# Mutational analysis of a nanobody designed against a Nudix hydrolase domain

The surface covered by the nanobody spans helices, strands and loops of a Nudix hydrolase domain-containing protein from the Patescibacteria group, and mixes charged, polar and hydrophobic side chains. All structures and binding effects described here are computed rather than measured.

Target sequence: MQNETSAGGVIVAEKNHELHVLLLKDKNGKWTFPKGLIEIGEKREVTATREISEEVGLKNLKLIAPLAPATYLYRWEGKLKKKTVHYYLFKGKGTELPTPQTEEGILQVRWIPFSEAEKIIGYPQTNKKLLRETMELLLTRHVIPPPRL

Starting nanobody (VHH) sequence: QVQLQESGGGLVMTGGSLRLSCAVSGRTLRKYIVAWFRQAPGKEREFVSGMYYGGSNIYSADSVKDRFTISRDKTKNTVYLQMNSLKPEDTAVYYCAAVSSRDDDGFYNAKSMEYWGQGTQVTVSS

Co-folded model of the target and the binder:
Amino acid sequence: MQNETSAGGVIVAEKNHELHVLLLKDKNGKWTFPKGLIEIGEKREVTATREISEEVGLKNLKLIAPLAPATYLYRWEGKLKKKTVHYYLFKGKGTELPTPQTEEGILQVRWIPFSEAEKIIGYPQTNKKLLRETMELLLTRHVIPPPRL
Amino acid sequence: QVQLQESGGGLVMTGGSLRLSCAVSGRTLRKYIVAWFRQAPGKEREFVSGMYYGGSNIYSADSVKDRFTISRDKTKNTVYLQMNSLKPEDTAVYYCAAVSSRDDDGFYNAKSMEYWGQGTQVTVSS
Repeated sequence: MQNETSAGGVIVAEKNHELHVLLLKDKNGKWTFPKGLIEIGEKREVTATREISEEVGLKNLKLIAPLAPATYLYRWEGKLKKKTVHYYLFKGKGTELPTPQTEEGILQVRWIPFSEAEKIIGYPQTNKKLLRETMELLLTRHVIPPPRL
Repeated sequence: QVQLQESGGGLVMTGGSLRLSCAVSGRTLRKYIVAWFRQAPGKEREFVSGMYYGGSNIYSADSVKDRFTISRDKTKNTVYLQMNSLKPEDTAVYYCAAVSSRDDDGFYNAKSMEYWGQGTQVTVSS
């Protein structure tokens, strides 16, 4: 089984007294997380930070924890191939304005209220799990207050 | 905008070698998957070999993996296909294609490629 490896980030911040998550809109019009290919000699956490800076322009990031990796399986000429994205949870600053990397097909980048994220998130089989794991982790570690209704 | 230009095709005898080039203009390849496809008359385009330009992963179809080698020159934004031990079955139009690495499941699927070159003919004679 051949493996293809990327890293990315789930970035949360308090904005207007409410928990937000940073999402980007990819070229398919789907809301998702920043991620990219791990380059030669690059550690996963470094890739995640670099891709966040490149794709969404955020620099004020504190690494909180790794998240469960997202794994995708597909077939090519009878072979099973595996794609893995190693996601990390970061705390950012809600006052930092994101900037989309439009040259790479990033259409929009926004701080989205966490309460709305599951409703709009694309690729839900993987991304809803990441959102739920994020909320559980934030609550058990007391990093950011829980979202208000 | 990305533009791809293939070169290096031609007529070669069975057992011979050719090197194809794919020059990219308009954008850096760092975040792209670049792949070679080929299309023989009356057949669908088929994957030949591909690579993550910024990474180390190289993939080749089983029919060519011992004879064809994909490589890159980062300073020239160019991807190469070295074709050795050529057979008449390798006769085809060879296409360079590219897709963002965010969408890497498309590097094996012609329908998922974002950019295509115009193609270069390779003819292997007996």

Residues are numbered sequentially along each chain, not by an antibody scheme. Each round mutates the parent sequence, meaning the best nanobody so far. The starting design has no reliably predicted position on the target.

## 1. G55Y + F107N

The predicted effect of G55Y + F107N is negative. The pair adds an aromatic ring to CDR2 and removes one from CDR3. Neither parent nor mutant is placed reliably, so contacts cannot explain the result.

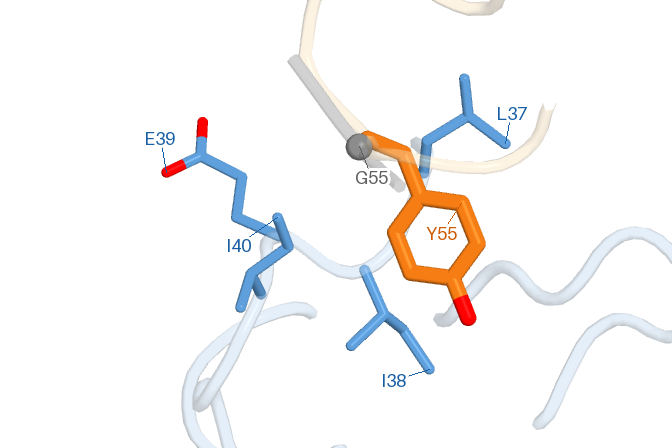
G55Y near target Leu37, Ile38, Glu39 and Ile40, with the old side chain in gray, the new one in orange and target residues in blue. Throughout, dashed lines are the polar contacts of just the one model drawn; some don't hold up in repeat predictions, and the text doesn't count them.

## 2. K31R + Y52R

With K31R + Y52R, predicted binding is weaker. The first mutation preserves a positive charge in CDR1, and the second replaces a CDR2 aromatic ring with another positive charge. The binding mode remains uncertain, and the two effects cannot be separated.

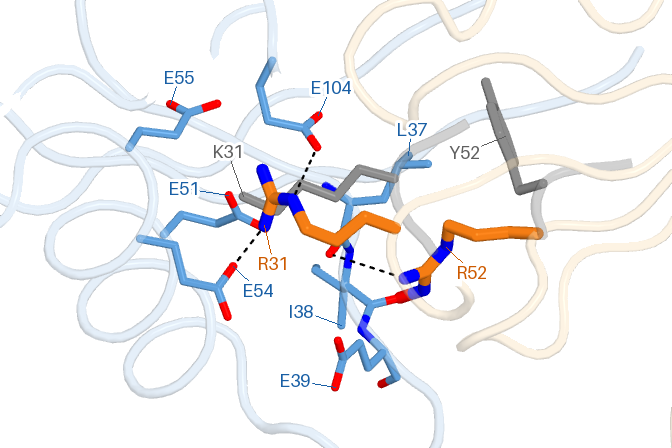
K31R + Y52R with target residues including Leu37, Glu39, Glu51, Glu54 and Glu104.

## 3. K31H

K31H alone has a negative predicted effect. Histidine is shorter than lysine and mostly neutral, so reach or charge may matter at this CDR1 position, although no dependable structure supports that inference.

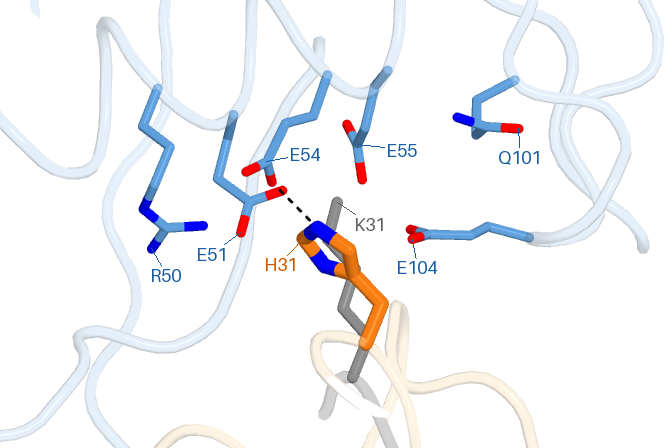
K31H with target Arg50, Glu51, Glu54, Glu55, Gln101 and Glu104.

## 4. K31E + S100L

K31E + S100L weakens predicted binding. It reverses a CDR1 charge and replaces a small polar CDR3 residue with a larger hydrophobic one. The complex is again too uncertain to interpret, and the starting design remains the parent sequence.

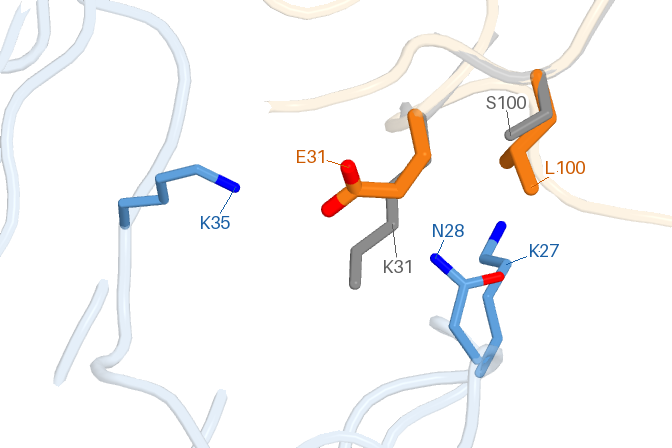
K31E + S100L near target Lys27, Asn28 and Lys35, with the old binder superimposed on the new pose.

## 5. D103Y + Y108W

For D103Y + Y108W, both in CDR3, predicted binding is far stronger. The nanobody now adopts a well-defined position. Its Tyr103 lies against target Asp26 and Lys27 and hydrogen-bonds to the target backbone at Lys27, Glu104 and Gly105, while its Trp108 rests on target Trp76.

Removing a negative charge near acidic target residues plausibly helps, as may the broader ring at position 108, but neither mutation is tested alone. Both are carried forward.

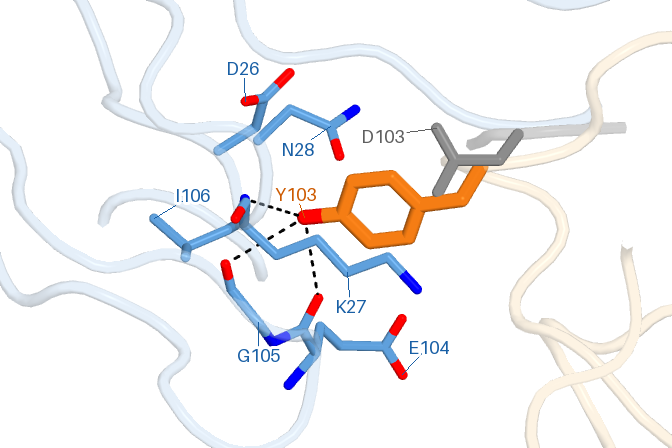
D103Y with target Asp26, Lys27, Asn28, Glu104, Gly105 and Ile106.

## 6. G55P + Y59V

The CDR2 pair G55P + Y59V has a large negative predicted effect. Binder Tyr59 contacts target Gln2, Trp76 and Lys81, whereas the smaller valine retains only Trp76. Position 55 only grazes the target in either form, but neighboring binder Gly54 loses its backbone hydrogen bond with target Ile40, and binder Asn57 loses a hydrogen bond to target Glu4. Reduced packing and a loop constrained by proline are both possible causes.

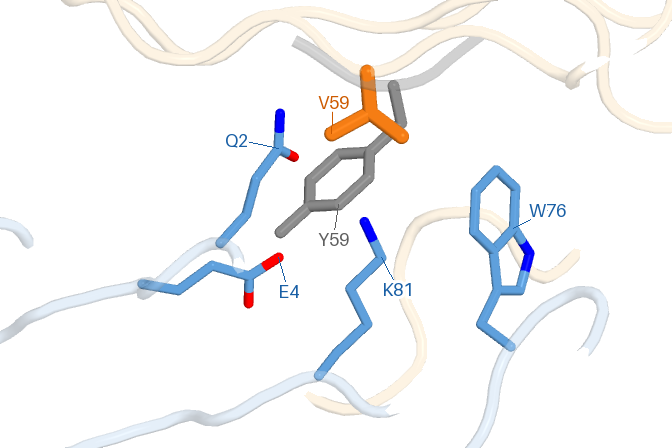
Y59V with target Gln2, Glu4, Trp76 and Lys81.

## 7. D104G + N109D

D104G + N109D makes predicted binding far weaker. In the parent's CDR3, Asp104 holds target Lys83 through a salt bridge and a backbone hydrogen bond, and Asn109 hydrogen-bonds to target Trp76. The glycine makes no lasting contact, and the new aspartate merely brushes that tryptophan. Binder Asp105 also comes close to target Glu4, so charge repulsion may compound the loss of polar contacts.

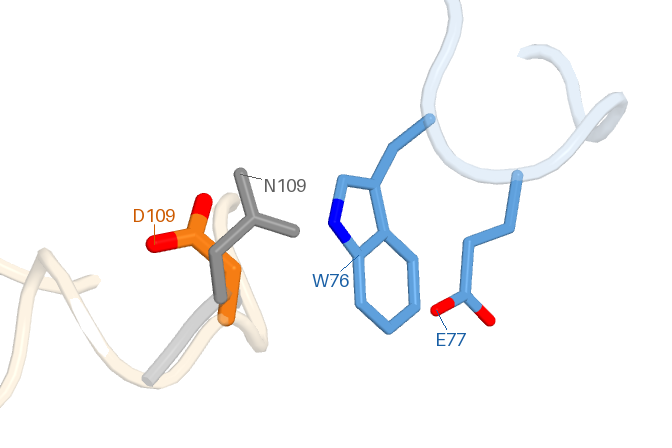
N109D with target Trp76 and Glu77.

## 8. R102G + F107W

The predicted effect of R102G + F107W in CDR3 is strongly negative. Binder Arg102 normally lies against target Leu24, hydrogen-bonds to the target backbone at Phe33 and Lys35, and forms a salt bridge with target Glu55. Binder Phe107 meets the rings of target Tyr74 and Trp76. The mutant can no longer be placed reliably. Glycine cannot replace the arginine's side-chain interactions, though the bulkier tryptophan could also contribute.

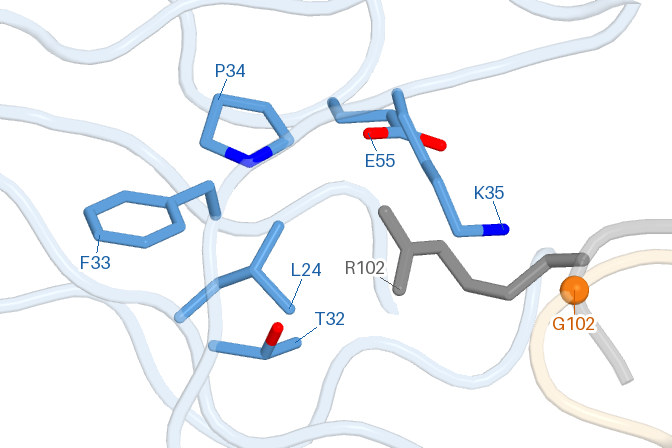
R102G with target Leu24, Thr32, Phe33, Pro34, Lys35 and Glu55.

## 9. R102S

R102S by itself gives far weaker predicted binding. The defined binding mode disappears again, this time with binder Phe107 intact. Serine lacks the length and charge to link target Glu55 with the backbone of target Phe33 and Lys35. The arginine therefore appears to be an anchor, despite its proximity to the positive charge of that lysine.

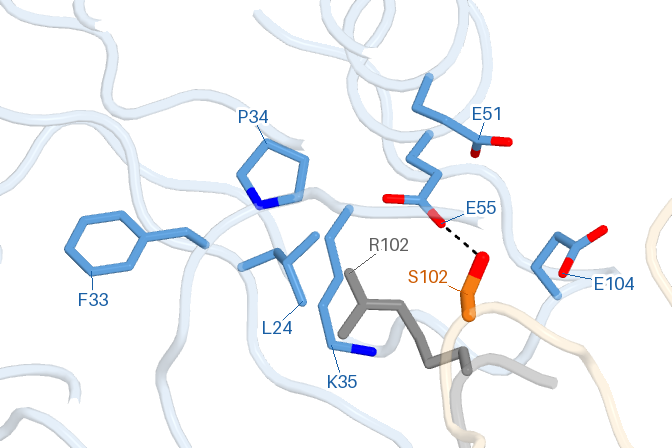
R102S with target residues including Leu24, Phe33, Lys35 and Glu55.

## 10. Y52R + I58T

With Y52R + I58T in CDR2, predicted binding falls sharply. Binder Tyr52 sits against target Glu4 and Leu37, and the arginine keeps the leucine contact while forming a salt bridge with the glutamate. However, binder position 58 loses its backbone hydrogen bond to target Gln2, and binder Gly54 loses its bond to target Ile40. The new salt bridge may not repay the lost ring and altered loop contacts.

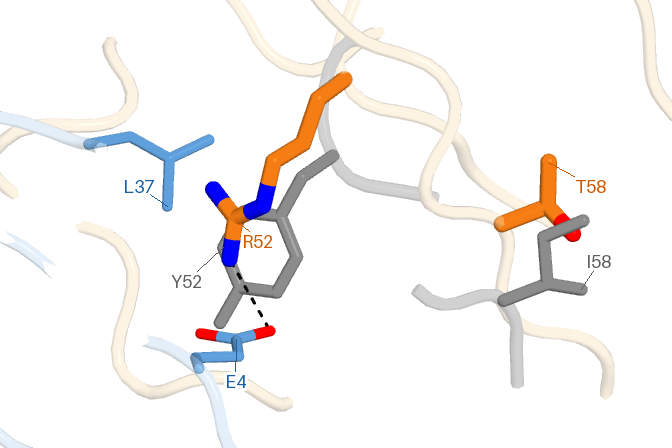
Y52R + I58T with target Glu4 and Leu37.

## 11. R27H + E114Q

R27H + E114Q has a positive predicted effect. In CDR1, histidine contacts target Glu103 as arginine does. In CDR3, Gln114 gives up a salt bridge with target Lys27 but still lies against that residue, and it hydrogen-bonds to the backbone of target Glu103. Binder Lys31 also gains a salt bridge with target Glu104.

Removing a negative charge beside this acidic loop may outweigh the lost ion pair, though the histidine's share is unknown. The bond between binder Gly54 and target Ile40 is lost here too, so its loss alone is unlikely to explain rounds 6 and 10. Both mutations enter the parent sequence.

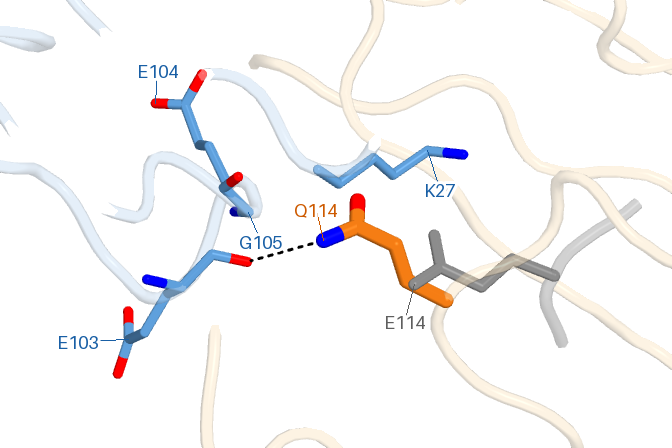
E114Q with target Lys27, Glu103, Glu104 and Gly105.

## 12. T28R + K31R

The CDR1 mutations T28R + K31R strengthen predicted binding. Binder Thr28 has no persistent contact, whereas Arg28 reaches the backbone of target Glu54 with a hydrogen bond. Binder Arg31 preserves the lysine's salt bridges to target Glu51, Glu54 and Glu104 and adds packing against the last of these. Long cationic side chains seem to suit this acidic cluster, even with target Arg50 nearby. The pair is retained, with the individual contributions unresolved.

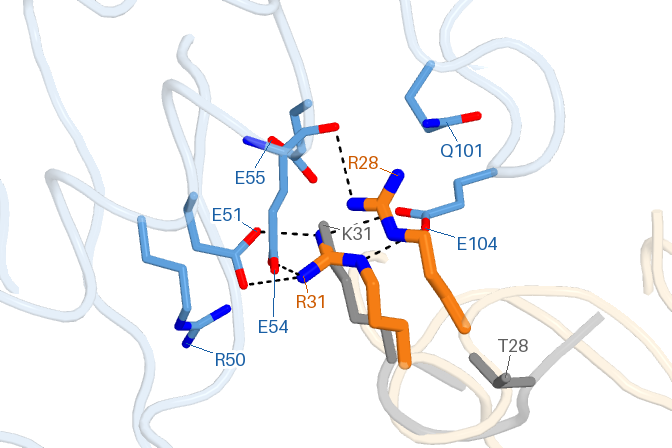
T28R + K31R with target Arg50, Glu51, Glu54, Glu55, Gln101 and Glu104.

## 13. Y32K + S101M

For Y32K + S101M, the predicted effect is large and negative. In CDR1, Lys32 trades the tyrosine's hydrogen bond to the backbone of target Glu103 for a salt bridge with target Glu104. In CDR3, Met101 engages target Leu37, which serine only skims, while binder Tyr52 loses its contact with that leucine. Methionine may displace a useful neighbor, or the ring at position 32 may be needed, but the contacts do not clearly account for so large a decline.

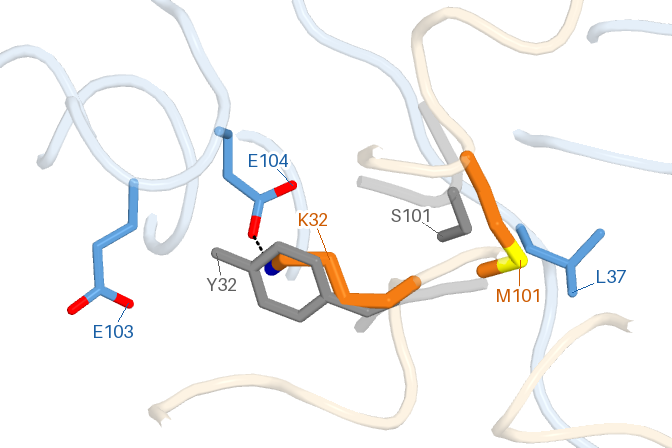
Y32K + S101M with target Leu37, Glu103 and Glu104.

## 14. Q114L

Q114L yields stronger predicted binding. This CDR3 residue gives up its hydrogen bond to the backbone of target Glu103, but its packing extends from target Glu104 to include Lys27 and Gly105. Binder Arg31 also gains a salt bridge with target Glu55. Lysine and glutamate have nonpolar stems, and leucine probably fits against them better than glutamine does. The mutation joins the parent sequence.

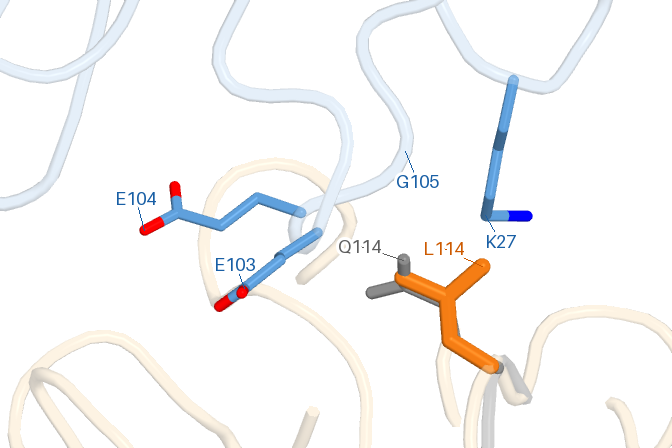
Q114L with target Lys27, Glu103, Glu104 and Gly105.

## 15. I58T

I58T leaves predicted binding essentially unchanged. In this background, neither residue at this CDR2 position keeps a contact with the target, and the loss of the hydrogen bond from binder Arg28 to target Glu54 carries no evident cost. This points to Y52R as the likelier liability in round 10, although the parent has changed since then. The mutation is not retained.

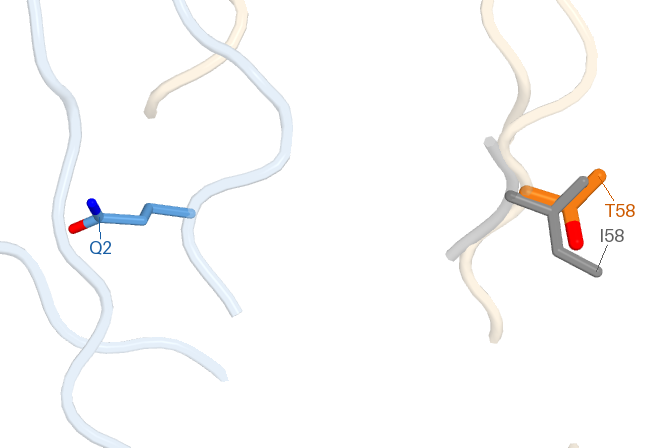
I58T with target Gln2.

## Final design and interface preferences

The best design comes from round 14 and differs from the start by R27H + T28R + K31R + D103Y + Y108W + E114L. Its predicted binding is far stronger, and its interface is modelled with confidence.

Final sequence: QVQLQESGGGLVMTGGSLRLSCAVSGHRLRRYIVAWFRQAPGKEREFVSGMYYGGSNIYSADSVKDRFTISRDKTKNTVYLQMNSLKPEDTAVYYCAAVSSRYDDGFWNAKSMLYWGQGTQVTVSS

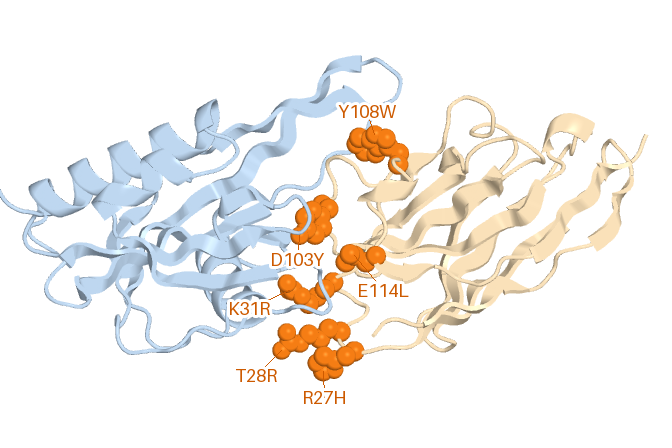
The final complex, with the target in pale blue, the binder in pale orange and side chains that differ from the start as orange spheres.

The predictions favor an interface built around CDR3. Binder Arg102, which links target Glu55 to nearby backbone, is the clearest requirement. Tyrosine at binder position 103 and tryptophan at 108 are favored as a pair, the first beside target Asp26 and Lys27 and the second against target Tyr74 and Trp76. Leucine is preferred to glutamine at binder position 114. In CDR1, arginines at 28 and 31 together suit the target's glutamate cluster.

The predictions argue against shortening binder Arg102 or placing histidine at position 31. With less certainty, because the evidence comes from paired mutations, they favor keeping binder Tyr32, Tyr52, Tyr59 and Asp104, and avoiding acidic side chains at positions 31, 103 and 114. They also caution against trading an interface tyrosine for a charged residue merely to gain a salt bridge.